An aspartate sits in a loop just past the end of a helix in uL23, a protein of the large subunit of the bacterial ribosome. Around it lie other acidic side chains, exposed backbone and a few hydrophobic residues, and this patch is the target of an antibody Fv.

Target sequence: MKDPRDIIIAPHISERSMMDMEEKGWYTFKVALKSNKTEIKSAIEEIFDVAVEKVTTNRMPGKKRRMGHTQGRTPKWKKARVKLAEGDRIEIFEGV

Starting Fv: VH: QVQLVQSGAEVKKPGASVKVSCRASGYIFTFFAISWVRQAPGQGLEWMGWINPKSKETDYSQKLQGRVTMTTDTSTNTVYMELRTLQSDDTAVYYCARTRIFKYGGGYTIRISVWGQGTTVTVSS VL: DVVMTQSPLSLPVTLGQPASISCRSSQSDPQNKRNSGLNWFQQGPGQSPRRLIYKVSYRSSGVPDRFSGSGSGTDFTLKISRVEAEDVGVYYCMQGVEGQATFGGGTKVEIK

The predicted pose of the binder on its target:
């Protein structure tokens, strides 16, 4: 089994993801492109000792960037949204 | 993988102190508390207290309040438990265990997950 | 003070048969809806405890699905649908409320 820290790369923090957390209890992460929902669920549960009820994923294309006279994209990445069982929370997102 | 590795067995005389270490790996050390739990021979589990390595906050069982001190060293991801004024009935296996604390308005609850291998402390004259 | 009472204290079982362990708390967990602190642990002979169940009914990673937890309020149950030889050992419930952890007295499961 892959190291959970190789699957969960970073929390994804934006105005929308913070609202989703506060209003709906969904947490958003950047995860490895080749990870699946089962791996993501297990990784979150092991890293944070929380119960995960649901995982959704989206592949994100990367943003267009202008570099002088050329145009490129930031790398593709996978976004995961994780719903925790009632009463469980992940402290990294709280108290900021 | 999450792992807690404890220091080796100790033999002490009554009145002495013992200090047991617990080194954590495989997770972000400051995200979790560490509880200490002991088990006398043939007996059940007795919770001693916990320490939060980020805040240094502690909470000790009433039975052991005044005799136990828990400290941390975040540079080595290690928690220490010191028990003073040892008596023969302090003979036990001492475990550290990763602990999640959930705080909210009217109090908090705890959840214990991964356990260390245990440290046998024998108190005899 | 919270007191956790387990029954039975000793549970001889036949391989392949179900087993059930009861845990009763002297005090309900006021946070039951959000963060129930009811955990179950198994301690095999000569081993450290390992967590089976947390949050009343959630299995820890790697725990076989023959283990299940249930209950609410002050009454909780751990069930093993089909006992296997590796299930021997002492089972403990624990309630982590009001900042303290309190373990039950244990239930020894053995093969008869």
């Amino acid at each position: 089994m892959k190291d959970p820290r190789d699957i969960i790369i970073a929390p994804h923090i934006s105005e929308r993801s913070m609202m989703d957390m506060e209003e709906k209890g969904w947490y958003t992460f950047k995860v490895a492109l080749k990870s699946n929902k089962t791996e993501i669920k297990s990784a979150i549960e092991e890293i944070f000792d929380v119960a995960v009820e649901k995982v959704t994923t989206n592949r994100m294309p990367g943003k267009k960037r202008r570099m002088g006279h050329t145009q490129g994209r930031t790398p593709k990445w996978k976004k995961a949204r994780v719903k925790l069982a009632e009463g469980d929370r992940i402290e990294i997102f709280e108290g900021v | 993988q999450v792992q807690l590795v404890q220091s080796g067995a100790e033999v002490k005389k009554p009145g002495a102190s013992v200090k047991v270490s617990c080194r954590a790996s495989g997770y972000i050390f400051t995200f979790f508390a560490i509880s200490w739990v002991r088990q006398a021979p043939g007996q059940g589990l007795e919770w001693m207290g916990w320490i939060n390595p980020k805040s240094k906050e502690t909470d000790y069982s009433q039975k052991l309040q005044g005799r136990v001190t828990m400290t941390t060293d975040t540079s080595t991801n290690t928690v220490y438990m010191e028990l003073r004024t040892l008596q023969s009935d302090d003979t036990a296996v001492y475990y550290c265990a990763r602990t999640r604390i959930f705080k909210y308005g009217g109090g908090y609850t705890i959840r214990i997950s991964v356990w260390g291998q245990g440290t046998t402390v024998t108190v005899s004259s | 003070d919270v007191v956790m009472t387990q029954s039975p204290l000793s549970l001889p079982v036949t391989l392949g048969q179900p087993a059930s362990i009861s845990c009763r708390s002297s005090q309900s967990d006021p946070q039951n809806k959000r963060n129930s602190g009811l955990n179950w642990f198994q301690q095999g002979p000569g081993q450290s405890p390992r967590r089976l169940i947390y949050k009343v009914s959630y299995r820890s990673s790697g725990v076989p699905d023959r283990f299940s937890g249930s209950g609410s309020g002050t009454d909780f149950t751990l069930k093993i649908s089909r006992v296997e030889a590796e299930d021997v050992g002492v089972y403990y419930c624990m309630q982590g409320v009001e900042g303290q952890a309190t373990f039950g007295g244990g239930t020894k499961v053995e093969i008869k």

All structures and effects described here are computed predictions, plausible but untested by experiment. Binder residues are marked VH or VL, and unmarked residues belong to the target. Numbering runs sequentially along each chain and follows no antibody scheme.

That aspartate is D49. At the start it forms a salt bridge with VL R51 and lies against VH F32, while D88 pairs with VH R111 and VL K55. Each mutant is made from, and compared with, the best design so far, called the baseline.

What does VH R111H, in CDR-H3, do?

Prediction: Binding is greatly reduced. The arginine hydrogen-bonds to the backbone of D49 as well as pairing with D88, linking two target loops. Histidine is shorter and mostly neutral, so it probably cannot do both jobs. The mutant cannot be placed reliably on the target, and the baseline stays.

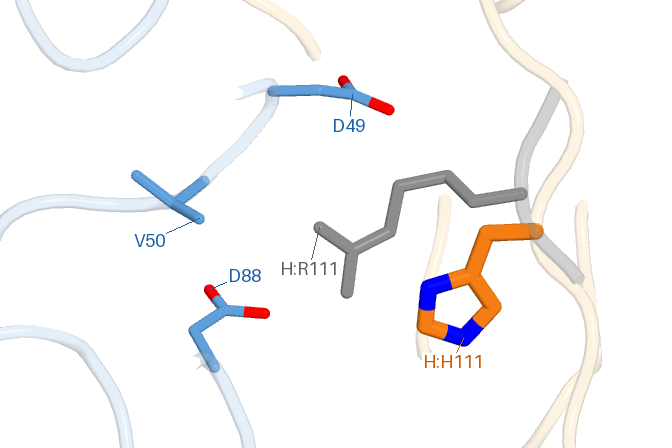
VH R111H near D49, V50 and D88, with the old side chain in gray, the new one in orange and target residues in blue. Only one of the repeated predictions is pictured each time, with dashes for its possible hydrogen bonds; the text goes by what most predictions agree on, which may be fewer bonds.

What about VH R100V in CDR-H3, together with VL Y58F in CDR-L2?

Prediction: The pair sharply reduces computed binding and leaves no trustworthy pose. In the baseline, VH R100 hydrogen-bonds to the backbone of F48 and R89, while VL Y58 rests on A51 and A85 and hydrogen-bonds to E53. Both changes remove hydrogen-bonding groups, so either could be responsible.

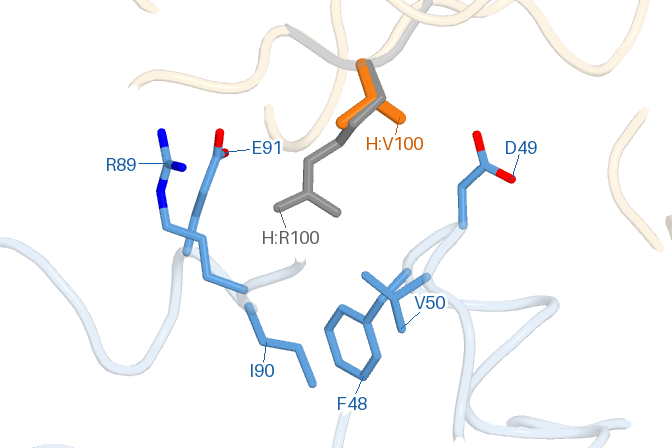
VH R100V laid onto the baseline pose, near F48, D49, R89 and E91.

How does VH R100L fare alongside VH G26I in CDR-H1?

Prediction: Again binding is greatly reduced, and the pose is uncertain. Leucine, like valine, has no side-chain donor for the backbone of F48 and R89, which suggests a shared cause. However, VH G26 only grazes R5, and replacing a flexible glycine could strain its loop independently.

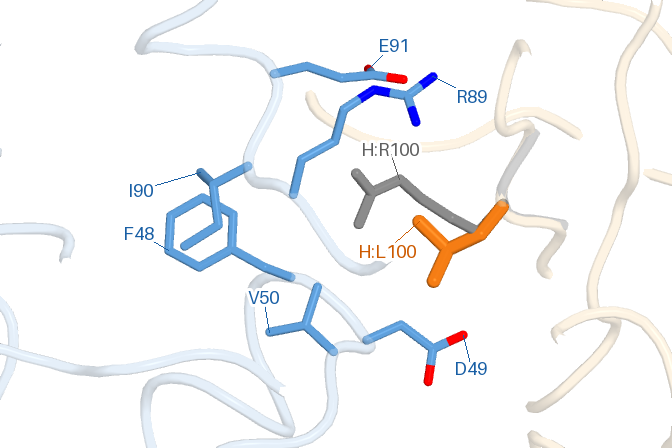
VH R100L superimposed on the baseline pose, with F48, R89 and E91 nearby.

What happens with VH R111P and, in CDR-L1, VL R34N?

Prediction: Modelled binding is much reduced, with no dependable pose to inspect. Proline cannot supply the arginine's bonds to D49 and D88, and it may distort CDR-H3. That fits the histidine result, although replacing VL R34, which lies against E86 and G87, may also contribute.

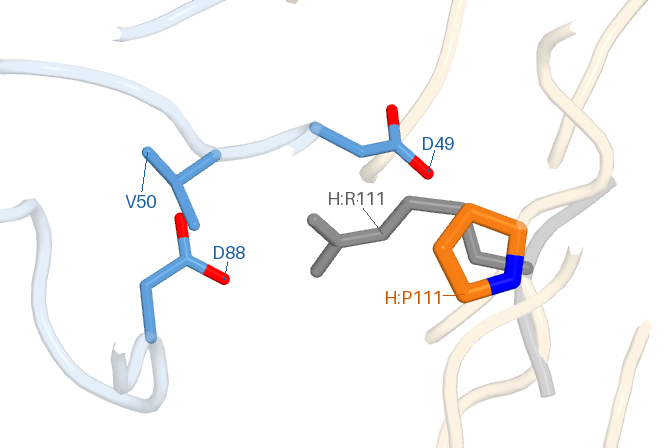
VH R111P beside D49, V50 and D88.

What if VL R34V is combined with the framework change VL Y54M?

Prediction: Binding is improved, and both changes enter the baseline. Valine keeps the arginine's contact with E86 and G87, so that contact seems not to require a positive charge. Methionine sits against A51, where tyrosine covered both V50 and A51. No new contact accounts for the gain, and neither change can take the credit alone.

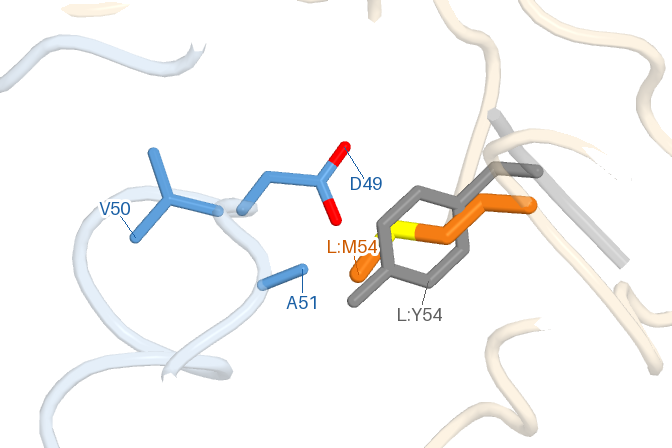
VL Y54M next to D49, V50 and A51.

How does VH R100K do on its own?

Prediction: This change improves computed binding and is carried forward. Lysine keeps the hydrogen bonds to the backbone of F48 and R89 and adds a salt bridge with E91. Its compact charged tip probably fits among these oxygens better than arginine's broad, flat one. Elsewhere, VH Q1 gains a backbone hydrogen bond to D3.

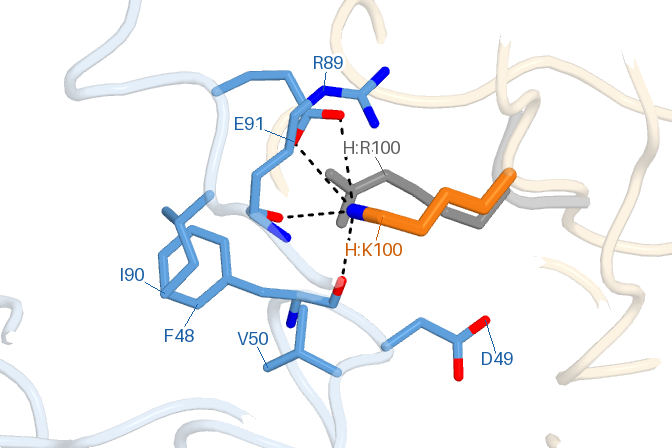
VH R100K among F48, D49, R89 and E91.

What comes of VH F32L in CDR-H1 plus VL V56M in CDR-L2?

Prediction: Binding is essentially unchanged, so the baseline stays. The phenylalanine rests against F48 and D49, whereas leucine only brushes them and I47. VL position 56 has no lasting contact with either side chain, and VL K55 picks up contact with A51. A smaller hydrophobic residue at VH 32 appears tolerable in this pairing.

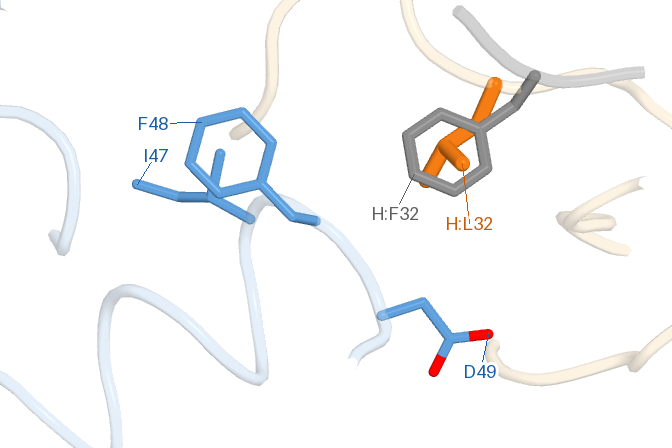
VH F32L facing I47, F48 and D49.

And VH F32W, paired with VH F102Y in CDR-H3?

Prediction: Expected binding is greatly reduced. Tryptophan still lies against F48 and D49. VH F102 only skims G87 and D88, while tyrosine settles on D88 and hydrogen-bonds to the D49 backbone. VL M54 and VL K55 also gain contacts, but VH Q1 loses its bond to D3 and VH V2 lets go of E46. The larger rings may cost more in overall fit than they gain locally, though the contacts do not settle this.

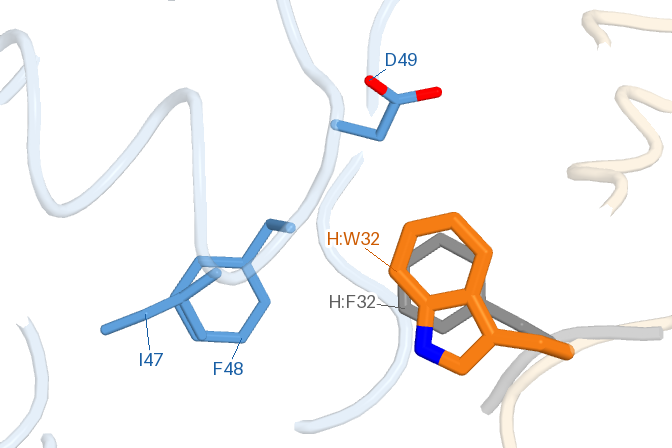
VH F32W facing I47, F48 and D49.

What is the effect of VH R98Y, at the base of CDR-H3?

Prediction: Binding is reduced. The arginine hydrogen-bonds to the backbone of E46 and I47 at the end of a helix, where free carbonyls typically welcome a positive donor. Tyrosine makes no stable contact. VH Y27 gains contact with R5 and I47, but VH Q1 and VH V2 lose their hold on D3 and E46.

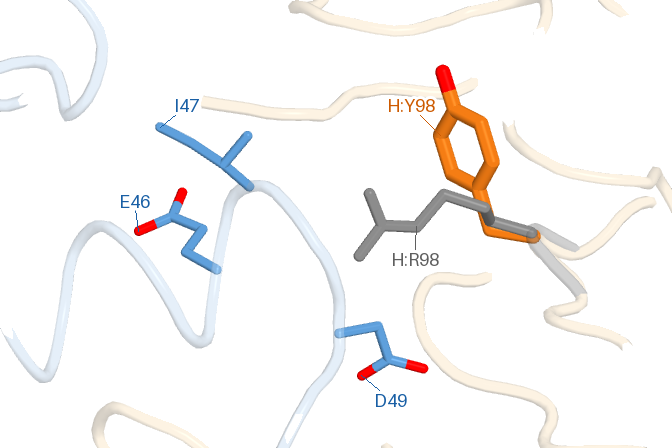
VH R98Y near E46, I47 and D49.

Do VL N35H in CDR-L1 and VL Y58K make a difference?

Prediction: Modelled binding is about the same, and neither change is kept. Histidine rests on G87, where asparagine only grazes G87 and D88. Lysine gives up the tyrosine's contact with A51 and finds no steady partner. These effects may cancel, or both may be small. A positive charge does not automatically find a use, even on an acidic target.

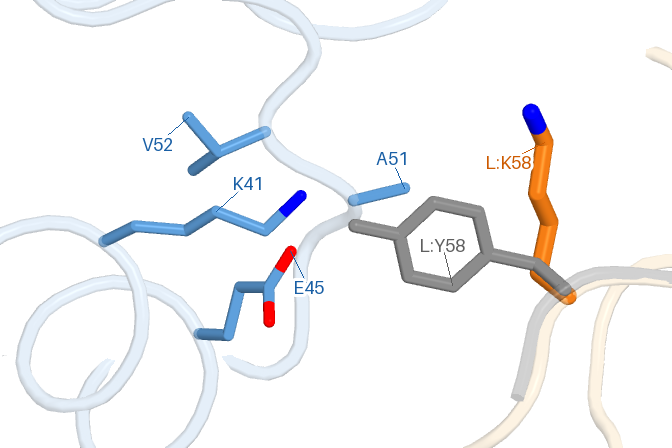
VL Y58K with K41, E45, A51 and V52.

What if VH K100R restores the arginine while VH S113N changes the far end of CDR-H3?

Prediction: Together they reduce computed binding. Asparagine lies against D49 and hydrogen-bonds to it, where serine hardly reaches. Arginine, however, keeps only the bond to the F48 backbone, giving up R89 and E91, and the contacts of VH Q1 and VH V2 disappear. Given the earlier result for lysine alone, the reversal is the likelier cause.

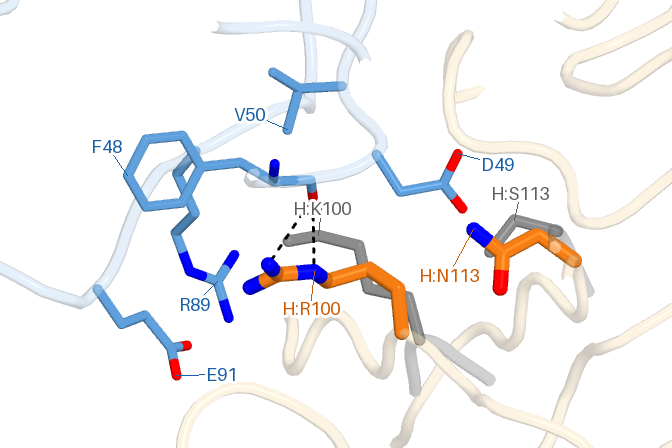
VH K100R and VH S113N around F48, D49, R89 and E91.

How do VH F31S in CDR-H1 and VL S61G in CDR-L2 fare?

Prediction: Binding is improved, making this mutant the baseline. VH F31 lies against E91 and I92, which serine only brushes, and glycine loses the faint contact of VL S61 with S42 and E45. The contacts therefore do not explain the gain. A small polar residue may sit more easily beside E91, or glycine may relax its loop, but neither change is tested alone.

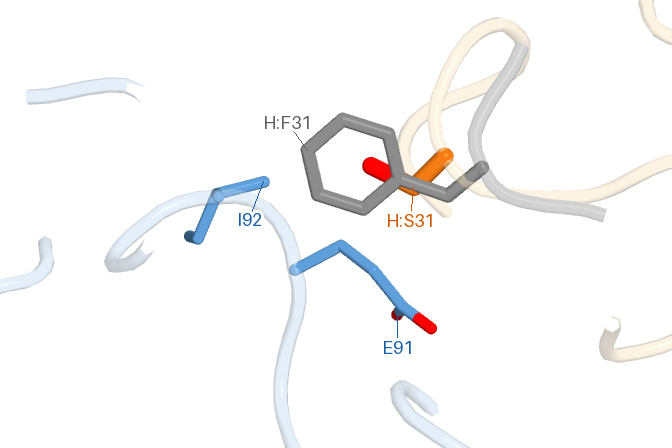
VH F31S beside E91 and I92.

What follows from VH F102L with VL V34S?

Prediction: The pair leaves expected binding roughly unchanged and is not adopted. Leucine, like phenylalanine, stays at the fringe of the loop around G87 and D88. Serine keeps the valine's contact with E86 and adds a hydrogen bond to its backbone. Such a bond may earn little because it replaces one with water.

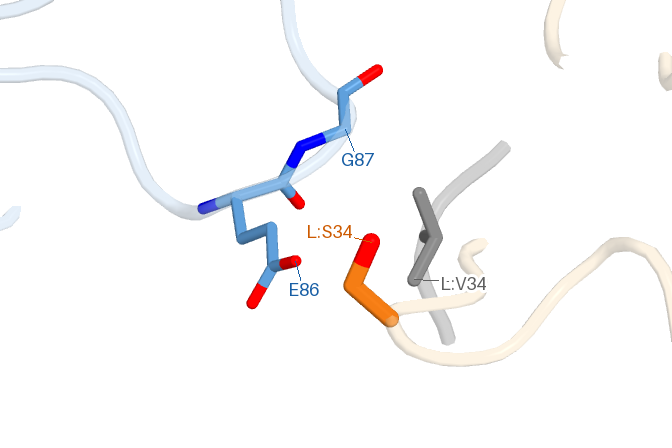
VL V34S next to E86 and G87.

What about VH Y27T in CDR-H1, combined with VH R98G?

Prediction: Binding is sharply reduced. Glycine has no side chain to reach the backbone of E46 and I47, while threonine trades the tyrosine's light touch on I47 for contact with R5. Some contacts appear elsewhere, but VH V2 comes off E46 and VH F32 comes off F48. Losing the arginine probably matters, as it does with VH R98Y, though both changes may contribute.

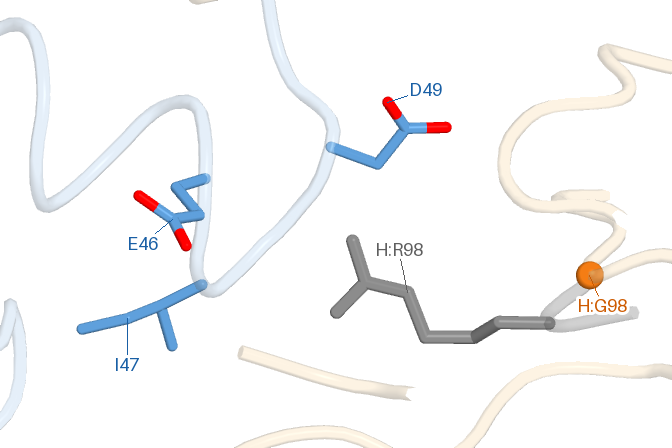
VH R98G near E46, I47 and D49.

How do the more conservative VH Y27F and VH R98K compare with the baseline?

Prediction: Computed binding is reduced. Phenylalanine has no lasting contact, and lysine merely grazes E46 without making the arginine's backbone bonds. VH V2 loses E46 and VL Y58 loses a hydrogen bond to K41, despite added contact around A85 and D88. Charge alone seems insufficient at VH 98, where arginine's reach and spread of donors may be what counts.

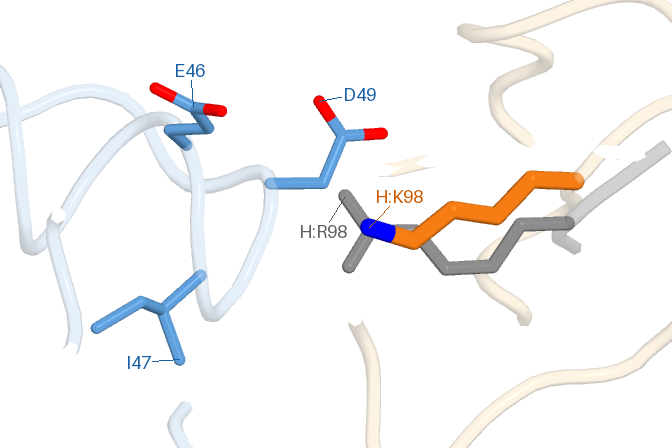
VH R98K near E46, I47 and D49.

What does VH I101L do in CDR-H3?

Prediction: Binding is effectively unchanged, and the baseline keeps its isoleucine. That residue has no steady contact with the target, and leucine only just reaches R89. Swapping similar side chains at the edge of the interface plausibly alters little.

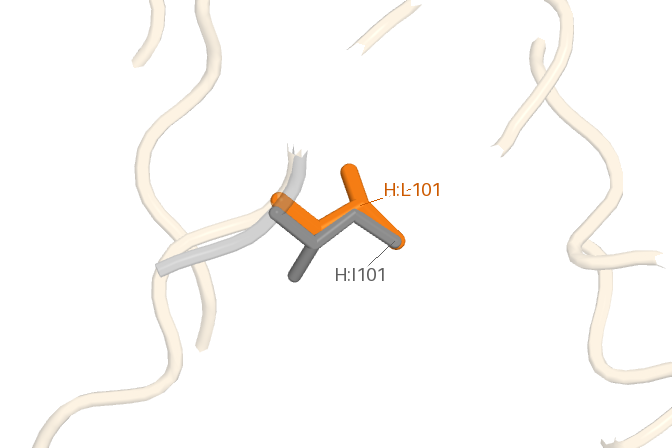
VH I101L, with no target residue close enough to draw.

What happens when the CDR-H1 changes VH Y27P and VH I28V are made together?

Prediction: Modelled binding is reduced. Proline meets R5 in place of the tyrosine's slight contact with I47, and the shorter valine loses the isoleucine's contact with I92. VH F29 now lies against I8, I47 and F48, while VH V2 loses E46. The loop seems to rearrange, and its new hydrophobic contacts apparently do not repay the losses.

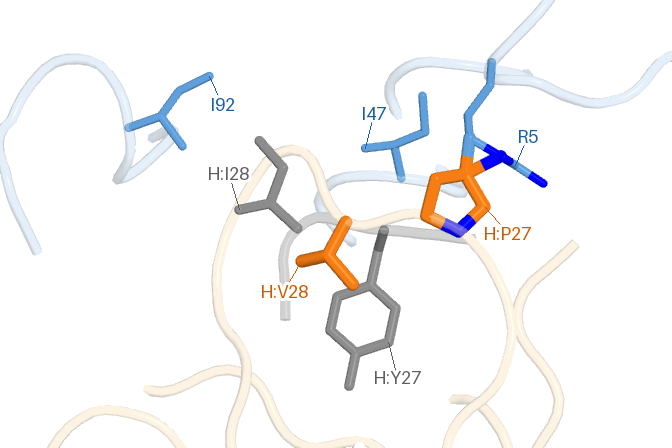
VH Y27P and VH I28V with R5, I47 and I92.

What is the effect of VH S113Y alone?

Prediction: Binding is greatly reduced. Tyrosine presses against D49, which serine scarcely reaches, but the pose shifts and VL Y58 loses its hydrogen bonds to K41 and E45 along with its packing against E45. The ring is probably too large to fit here without displacing the Fv.

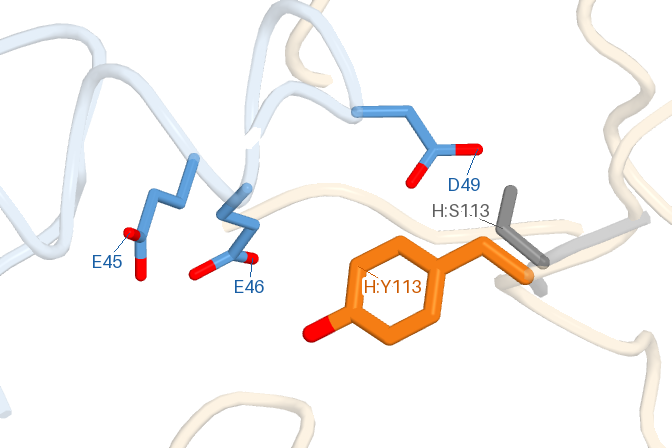
VH S113Y near E45, E46 and D49.

The best design overall carries VH F31S and VH R100K with VL R34V, VL Y54M and VL S61G. Its predicted binding is greatly improved over the start, although confidence in the modelled interface is only moderate.

Final Fv: VH: QVQLVQSGAEVKKPGASVKVSCRASGYIFTSFAISWVRQAPGQGLEWMGWINPKSKETDYSQKLQGRVTMTTDTSTNTVYMELRTLQSDDTAVYYCARTKIFKYGGGYTIRISVWGQGTTVTVSS VL: DVVMTQSPLSLPVTLGQPASISCRSSQSDPQNKVNSGLNWFQQGPGQSPRRLIMKVSYRSGGVPDRFSGSGSGTDFTLKISRVEAEDVGVYYCMQGVEGQATFGGGTKVEIK

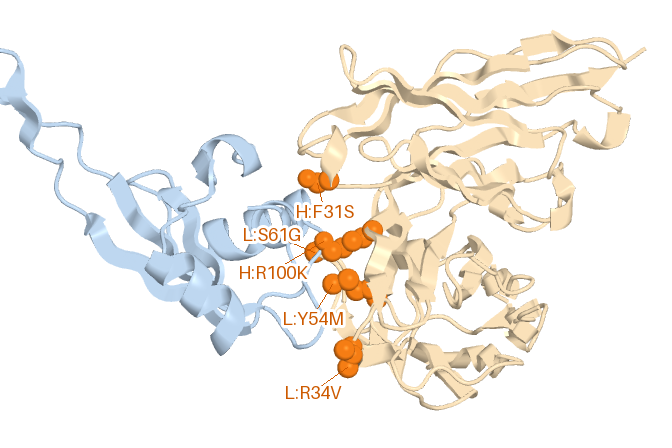
The whole final complex, with the target in pale blue, the binder in pale orange and side chains that differ from the start as orange spheres.

Against this target, the predictions favor positive side chains placed to meet both acidic residues and exposed backbone. Arginine suits VH 111, where it spans the D49 backbone and D88, and VH 98, where it meets the backbone of E46 and I47. Lysine is preferred at VH 100, where it reaches E91 as well as the backbone of F48 and R89, so the choice between the two bases depends on the position. VL R51 and VL K55 add salt bridges to D49 and D88, although no mutant tests them.

Around this charged core, the predictions favor moderate hydrophobic packing: VH F32 against F48 and D49, VH I28 against I92, VL M54 against V50 and A51, and VL V34 against E86. Small residues at VH 31 and VL 61 do well as a pair. VL Y58 bonds to K41 and E45 but appears replaceable in at least one pairing, whereas losing the contact between VH V2 and E46 repeatedly accompanies reduced predicted binding.

The predictions argue against removing the charge at VH 98, VH 100 or VH 111, placing a large ring at VH 113, or enlarging VH 32 and VH 102 together. An extra contact near D49 appears to be worth little if the rest of the interface has to give way for it.